The target is a bacterial aspartate ammonia-lyase, or possibly one domain of it: MRGRRHQTQWAGQFGVAHEMTRRGYLVAFTMGNAPNADLLCKSPKEQEFSLQVKSLRSKTYYLYQESLLDPNSDLYFVFVLVPEALLKPSEYFVLNSAQFQSIVKEENTMMKKAEKERGKPYAKFSPGISYRTLNRDEFRNAWHNLPS

The starting design was an 81-residue minibinder: GFLAAIERWLEAQFPGDELVVADRKQMIIDELRYAIEDAGAEEFGEMTRVAEQRLREIVPGMSEEDRQLLARAFAEYYLSQ

Structure prediction before any mutation:
């Protein structure tokens, strides 16, 4: 049985590659052979960079591995919503590493404040970021957050 | 059933945070469904074990008792779909 997860992941990666290619980027797929990068890219001004793609079918919660929070990483991120309706376009939220670390820190700070107010810790979840947190004009279709 | 049970569990974890509860509820449903599909699980016992393992991975802070109860409830929910 071939899972829908793989189709969603590839639909997201192909969508990102399409959008970047039409904007003048060179894009190579890692095919899972690189630990934290789905795409290896070269900008129109010849800057090389790596990019991680996270894809969902619903406006919920993108899980990520904590290794993606490495402060020495020059990783870029595109979070994709791949809609069920075939005629509805995919949504793209584009972040550099500093932006990603900033919104993760923002979410963690909010959660710690809420824990203090209720007087006990929340149950631990795997790291993630909600669609709602990503859904900002700063990130939506923000291909300019990538190297130029 | 599962939908009520997971919502109640999440409400206890995130009191007053209706949007967080809704987002986490749907994320858990999606992840457990994917796990069962990826494993090719076709029987209740296998579905329960797969769901339990995925819950352990995505919600490590959930108690063993809650995890076992919710995994069984999910398998019943999945089979009713």
């Amino acid at each position: 049985m071939r899972g829908r997860r793989h189709q969603t992941q590839w639909a997201g990666q192909f969508g990102v590659a399409h959008e970047m290619t039409r904007r003048g980027y060179l894009v190579a797929f890692t095919m899972g052979n690189a630990p934290n990068a789905d795409l290896l890219c070269k900008s129109p001004k010849e800057q090389e960079f790596s990019l991680q793609v996270k894809s969902l079918r619903s406006k919920t919660y993108y899980l990520y591995q904590e290794s993606l929070l490495d402060p020495n990483s020059d990783l870029y991120f595109v979070f994709v919503l791949v809609p069920e309706a075939l005629l509805k376009p995919s949504e793209y939220f584009v972040l550099n590493s500093a932006q990603f670390q900033s919104i993760v820190k923002e979410e963690n700070t909010m959660m710690k404040k809420a824990e203090k107010e209720r007087g006990k810790p929340y149950a631990k979840f795997s790291p993630g970021i909600s669609y709602r947190t990503l859904n900002r004009d700063e990130f939506r279709n923000a291909w300019h957050n990538l190297p130029s | 059933g599962f939908l009520a049970a997971i919502e109640r569990w999440l409400e206890a974890q995130f009191p007053g945070d209706e949007l967080v509860v809704a987002d986490r509820k749907q994320m858990i449903i999606d992840e457990l469904r994917y796990a069962i599909e990826d494993a090719g699980a076709e029987e209740f016992g296998e579905m329960t074990r797969v769901a339990e393992q995925r819950l352990r991975e995505i919600v490590p802070g959930m108690s063993e008792e809650d995890r076992q109860l919710l995994a069984r409830a999910f398998a019943e929910y999945y089979l009713s779909q």

The site centered on the target's Tyr61, Leu63 and Phe125, a hydrophobic patch met by binder residues including Trp9, Phe14, Arg24, Met27, Val59 and Pro60. Around it, acidic side chains of the binder's second helix paired with target Arg5 and Arg132, while the binder's main chain hydrogen-bonded to target Lys124 and Ser126. All structures and binding effects described here were computed, and none were measured.

The first design carried E37Q in the second helix, where the glutamate had rested against target Met1. As a result of this mutation, predicted affinity increased, and the design became the running best. Gln37 only grazed target Arg2, Gly3 and Arg4, and binder Leu19 lost a backbone hydrogen bond to target Arg132, so the contacts did not explain the gain.

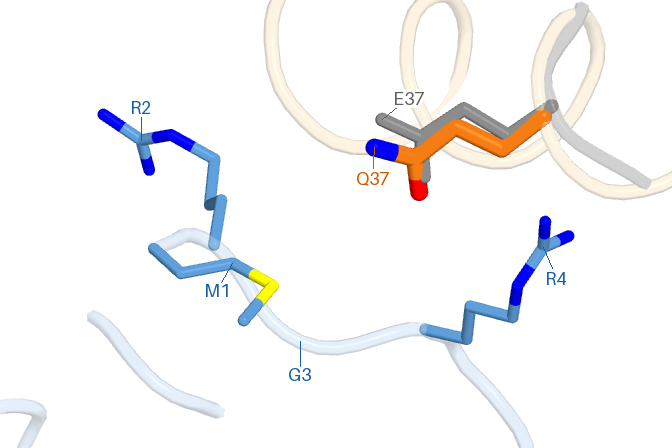
E37Q is shown with the old side chain in gray, the new one in orange, and target Met1, Arg2, Gly3 and Arg4 in blue. The close-ups each come from a single predicted structure, whose polar contacts are dashed; the text counts only contacts that most of the models share.

E31W replaced a second-helix glutamate that formed a salt bridge with target Arg5 and lay against target Leu63. Should it be adopted, the prediction ran, the target would be held far more weakly. No reliable binding arrangement emerged. Tryptophan probably both removed a useful charge and brought too much bulk.

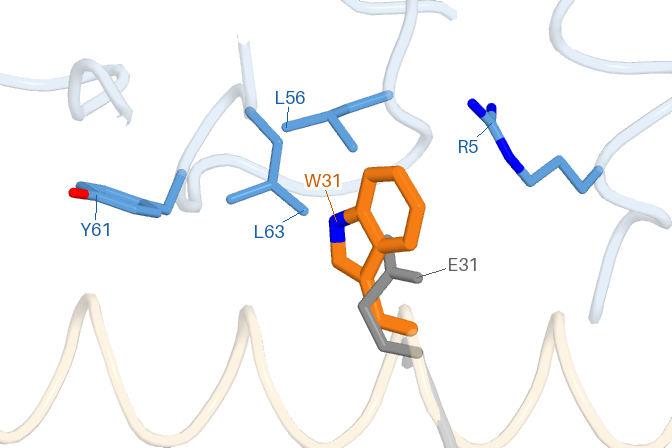
E31W is shown with target Arg5, Leu56, Tyr61 and Leu63.

I58S altered the third helix, where the isoleucine's backbone hydrogen-bonded to that of target Ser126. With the binder so modified, its computed affinity fell sharply, and it could not be placed with confidence. Serine has the same backbone groups, which suggested that the hydrophobic side chain had helped position them.

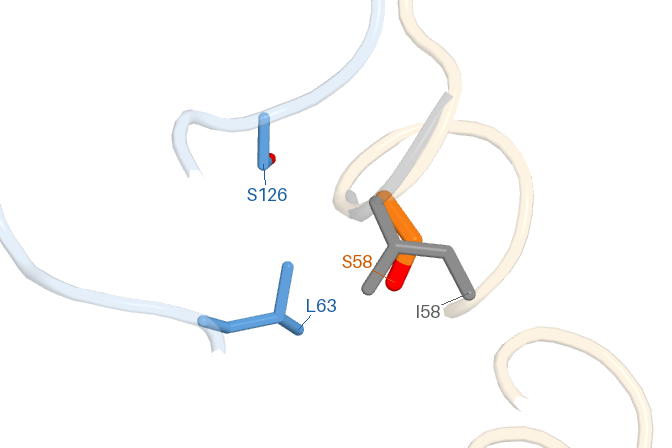
I58S appears beside target Leu63 and Ser126.

M27V shortened a second-helix methionine that lay across target Tyr61, Leu63 and Phe125. As a result, predicted affinity decreased. Valine kept the first two partners but no longer reached target Phe125, which binder Ile28 now touched. Methionine's long, flexible chain seemed better able to span the patch.

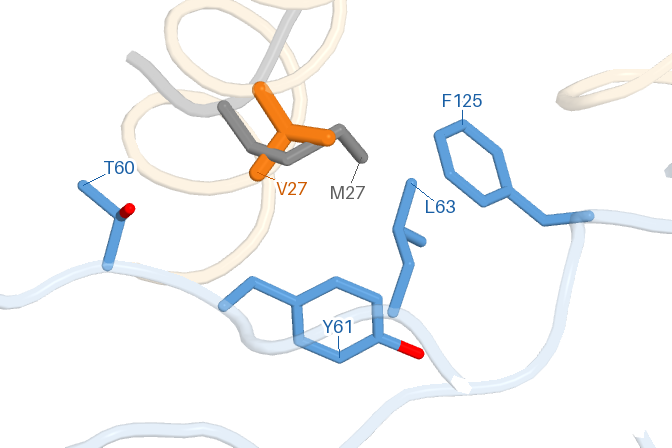
M27V is shown among target Thr60, Tyr61, Leu63 and Phe125.

M27Y put an aromatic ring in place of the same methionine on that hydrophobic patch. Were it adopted, the target would be expected to be held much more loosely. The complex had no dependable structure. Together with valine, this suggested that the position rewarded reach and flexibility, and that a broad, rigid ring did not fit.

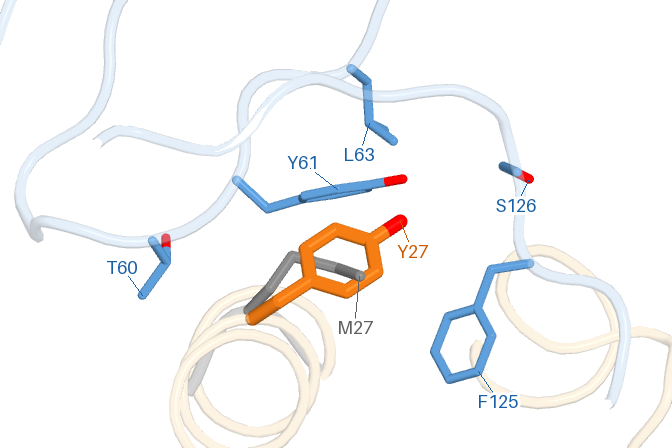
M27Y is shown with target Thr60, Tyr61, Leu63, Phe125 and Ser126.

V59G removed a side chain that leaned on target Phe125 from the loop after the third helix. Through this mutation, modelled affinity fell steeply, leaving the binding mode uncertain. Glycine likely cost hydrophobic contact and also made the loop more flexible.

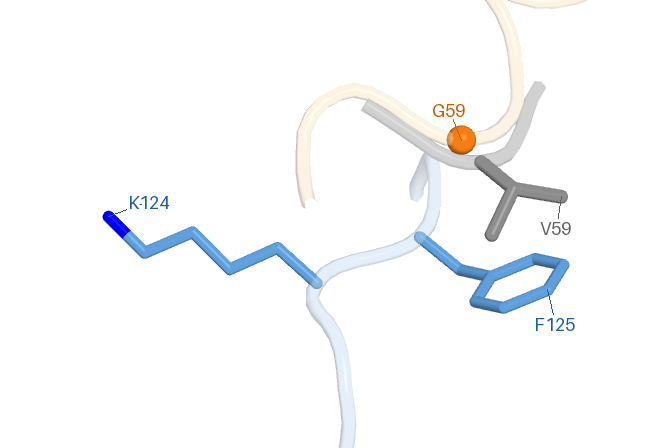
V59G appears near target Lys124 and Phe125.

The next design combined V20W, E31D, Y34E and Q37D along the second helix. Val20 had grazed target Arg132, Glu31 had met target Arg5 and Leu63, Tyr34 had lain on target Arg4 and Arg5, and Gln37 had brushed the target's N-terminal residues. As a result of these mutations, predicted affinity decreased greatly. Trp20 reached target Met111, Asp31 and Glu34 both formed salt bridges with target Arg5, and Asp37 made only glancing contact. The shorter Asp31 no longer touched target Leu63, a possible cost, although no single mutation could be blamed.

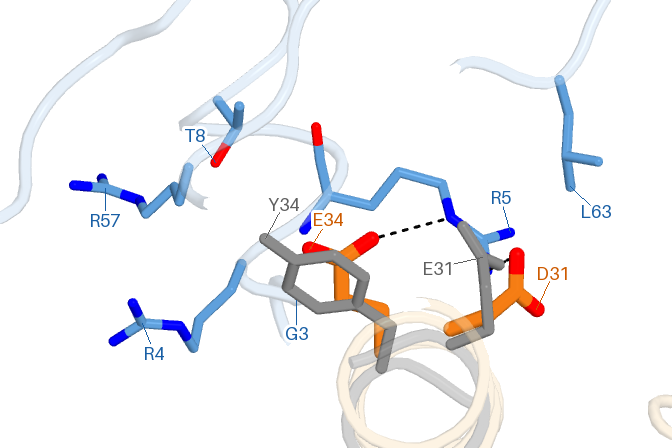
Y34E and E31D are shown with target residues including Arg4, Arg5 and Leu63.

R24K, M27R, R54K and P60V were also tried together. In the second helix, Arg24 had hydrogen-bonded to target Tyr61 and shared the hydrophobic patch with Met27. Arg54 in the third helix had sat near the like-charged target Arg5, and Pro60 in the loop had touched target Lys124 and Phe125. Should this set be adopted, the predicted hold on the target would be far weaker. No trustworthy complex formed. Burying a charge at position 27 was one plausible cause, but it was not tested alone.

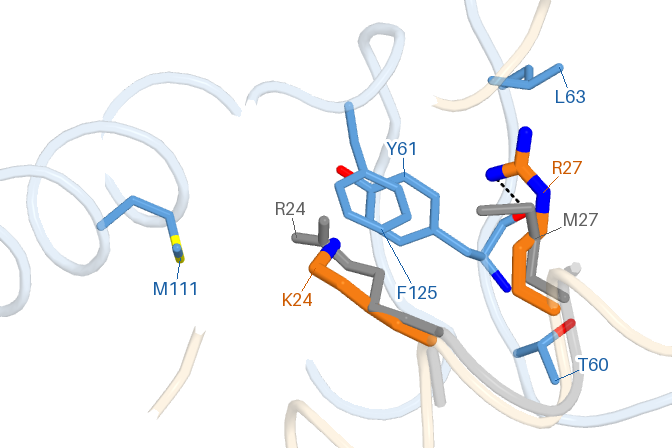
M27R and R24K are shown with target Thr60, Tyr61, Leu63, Met111 and Phe125.

V20D placed an acid early in the second helix, where valine had only skimmed target Arg132. It was through this mutation that predicted affinity rose, and the running best now carried V20D and E37Q. Asp20 formed a salt bridge with target Arg132 and a hydrogen bond with target Tyr61, whose ring binder Asp23 also came to touch. These additions apparently outweighed the loss of binder Met27's contact with that tyrosine and binder Glu57's backbone hydrogen bond to target Ser126.

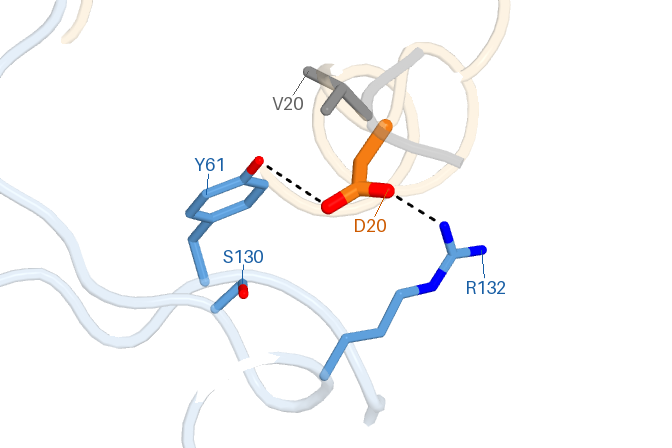
V20D appears with target Tyr61, Ser130 and Arg132.

I28M changed a second-helix residue at the fringe of target Phe125. As a result, computed affinity decreased. Met28 still made only faint contact with the ring, and binder Met27 lost its own, although binder Arg33 gained a contact with target Arg2. The longer side chain may have unsettled its better-placed neighbor.

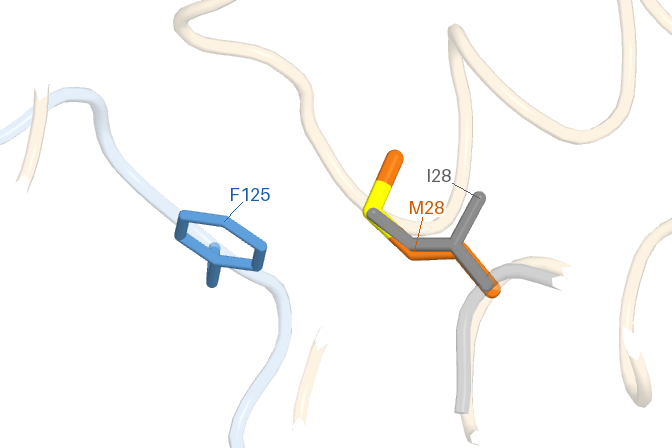
I28M is shown next to target Phe125.

R56A trimmed a third-helix arginine with no lasting target contact. Were it adopted, the target would be held about equally tightly, according to the prediction, so it was not carried forward. Alanine likewise stayed clear of the target, consistent with a position outside the interface.

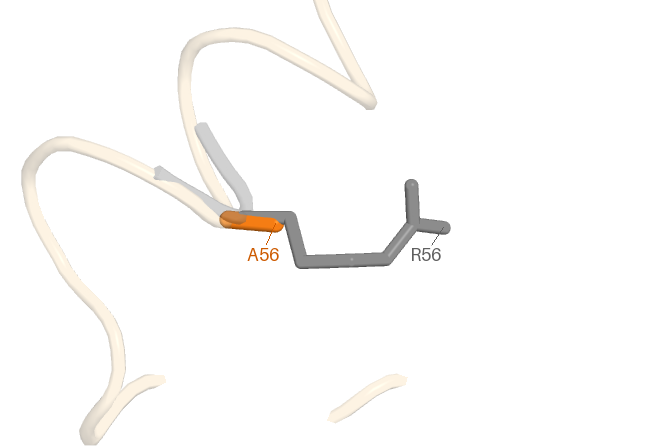
R56A is shown with no target residue close enough to be drawn.

Another design joined D23V, D38E, I58H and P60Y. The second-helix residues Asp23 and Asp38 had paired with target Arg132 and Arg5, respectively, while Ile58 and Pro60 had engaged the target loop from Lys124 to Ser126. With these modifications, predicted affinity fell markedly, and no convincing placement was found. A lost charge pair or crowding by the new rings could have been responsible.

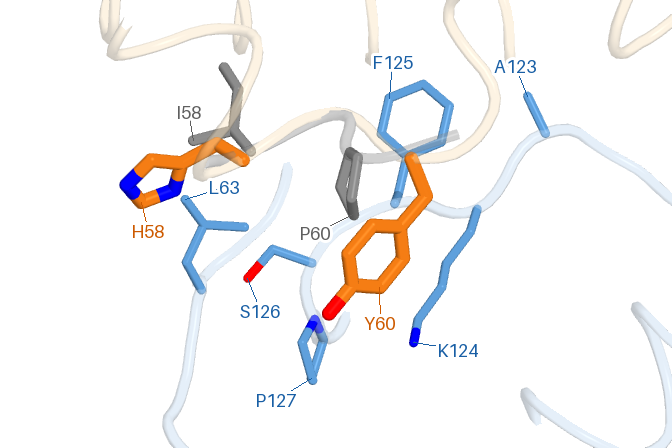
P60Y and I58H are laid onto the earlier design's pose, beside target Leu63 and the stretch from Ala123 to Pro127.

Q13F, D20R, I58L and G61E came as a group. Gln13 in the first helix had contacted target Arg118 and Ala123, Asp20 had bonded to target Tyr61 and Arg132, and Ile58 and Gly61 had made main-chain hydrogen bonds to target Ser126 and Lys124. As a result of the combination, modelled affinity decreased sharply. Leu58 preserved its backbone bond, but Phe13 and Glu61 merely rested on target Ala123 and Lys124. Arg20 gave up the aspartate's bonds for contact with target Met111. Lost polar interactions probably contributed, though their shares could not be separated.

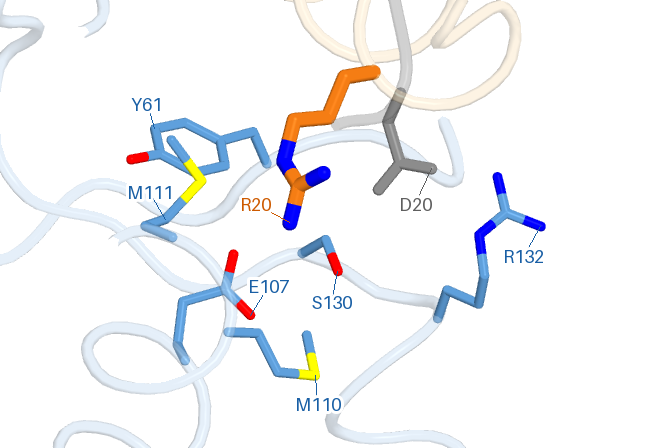
D20R is shown with target residues including Tyr61, Met111 and Arg132.

R24W replaced the second-helix arginine that hydrogen-bonded to target Tyr61 and lay against both that ring and target Phe125. Should it be adopted, a weaker hold on the target would be expected. Tryptophan touched both rings but made no hydrogen bond, and binder Met27 lost contact with target Phe125 as binder Leu10 gained it. The larger ring may have disturbed the packing around it.

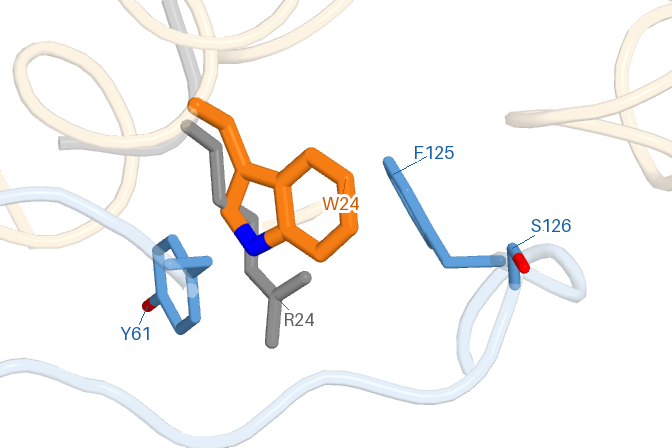
R24W appears with target Tyr61, Phe125 and Ser126.

P60E introduced an acid where the loop proline had nestled against target Lys124 and Phe125. Through this change, predicted affinity fell a long way. Glu60 touched the lysine and bonded to its backbone, but formed no salt bridge and left the phenylalanine. Other contacts shifted too, with binder Phe14 leaving target Tyr122 and binder Asp20 losing its hydrogen bond to target Tyr61. Proline's rigid, nonpolar ring probably both shaped the loop and helped cover the patch.

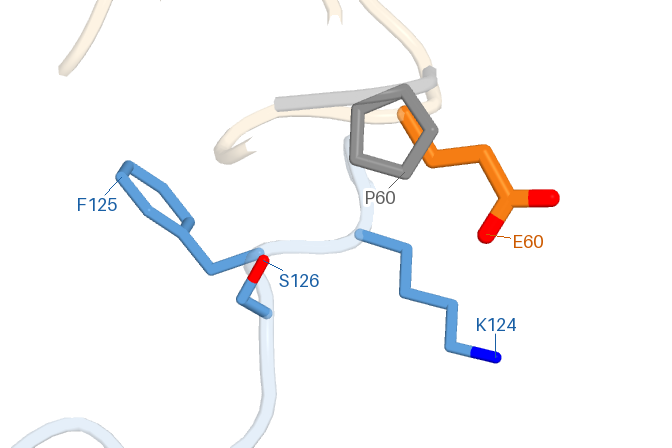
P60E is shown beside target Lys124, Phe125 and Ser126.

I58K put a positive charge at the third-helix position whose backbone paired with target Ser126. As a result, computed affinity decreased drastically, and the complex could not be modelled reliably. Like serine, lysine pointed to a need for a hydrophobic side chain here, in keeping with leucine's earlier preservation of the backbone bond.

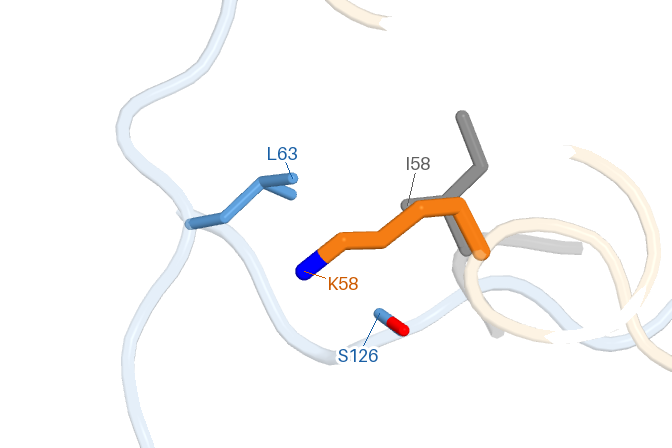
I58K is shown with target Leu63 and Ser126.

F14Y added a hydroxyl to a ring that touched target Tyr122 and Phe125 from the loop after the first helix. Were it adopted, the predicted grip on the target would be about the same, and the running best stayed unchanged. Tyrosine kept both contacts, suggesting that the ring did the work and the hydroxyl added little.

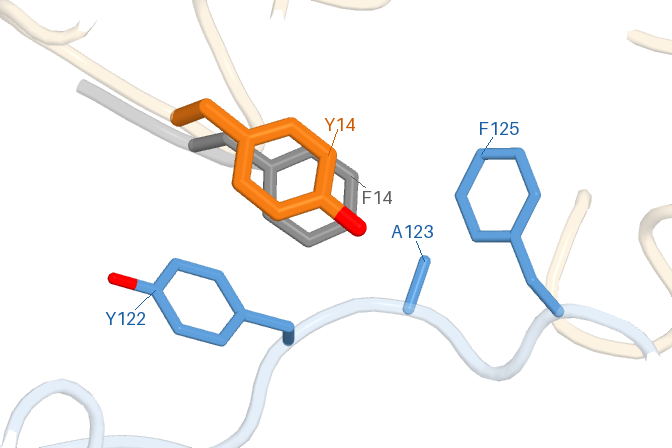
F14Y appears among target Tyr122, Ala123 and Phe125.

D20I, L32A, Y34D and Q37E were combined in the second helix. Asp20 had bonded to target Tyr61 and Arg132, Leu32 had made no steady contact, Tyr34 had lain on target Arg4 and Arg5, and Gln37's backbone had by then been hydrogen-bonded to target Arg4. With the binder modified in this way, its predicted affinity rose, and the design became the running best. Asp34 formed a salt bridge with target Arg5, while Glu37 formed one with target Arg4 and hydrogen-bonded to its backbone. Ala32 stayed away from the target. Ile20 only grazed target Tyr61, which regained contact with binder Met27 but lost its hydrogen bond from binder Arg24. Better charge pairing plausibly outweighed the bonds surrendered, although no mutation was isolated.

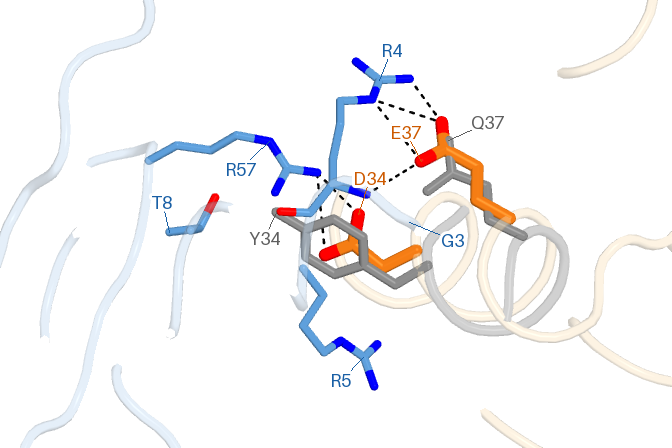
Y34D and Q37E are shown with target Gly3, Arg4, Arg5, Thr8 and Arg57.

That design was the best overall, with a predicted affinity far above that of the start: GFLAAIERWLEAQFPGDELIVADRKQMIIDEARDAIEDAGAEEFGEMTRVAEQRLREIVPGMSEEDRQLLARAFAEYYLSQ

Its modelled interface was a confident one, and its net mutations were V20I, L32A and Y34D. Position 37 had returned to glutamate, now paired with target Arg4 instead of resting on target Met1, a reminder that a residue's value can depend on its neighbors.

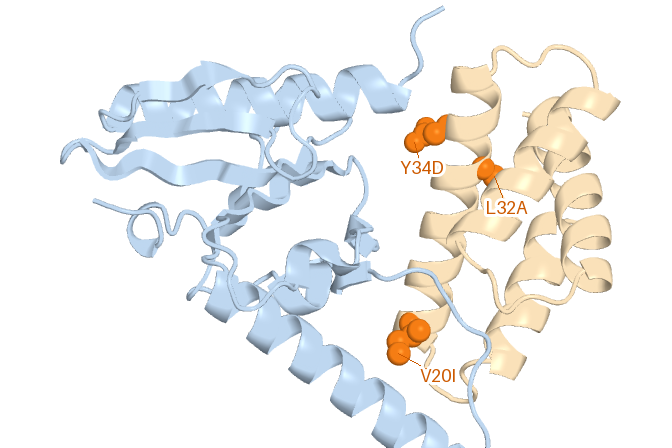
The whole final complex is shown with the target in pale blue, the binder in pale orange, and the side chains that differ from the start as orange spheres.

Overall, the predictions favored a binder that closely covered target Tyr61 and Phe125. On the binder, that meant a flexible methionine at 27, arginine at 24, an aromatic ring at 14, and Val59 and Pro60 in the loop, alongside Trp9, which was never varied. They also favored a hydrophobic residue at binder position 58, whose backbone, with that of Gly61, paired with target Ser126 and Lys124. Around this core, the best design offered acids to the target's arginines: Asp23 to Arg132, Glu37 to Arg4, and Glu31, Asp34 and Asp38 to Arg5. Aspartate at binder position 20 helped on its own but was not indispensable, and position 56 tolerated alanine.

The predictions disfavored bulky rings at binder positions 24, 27 and 31, shorter side chains at 27 and 59, methionine at 28, and polar or charged ones at 58 and 60. Extra acids were not enough by themselves, and were favored in designs where they met a target arginine while the binder kept Glu31 and its hydrophobic interface residues.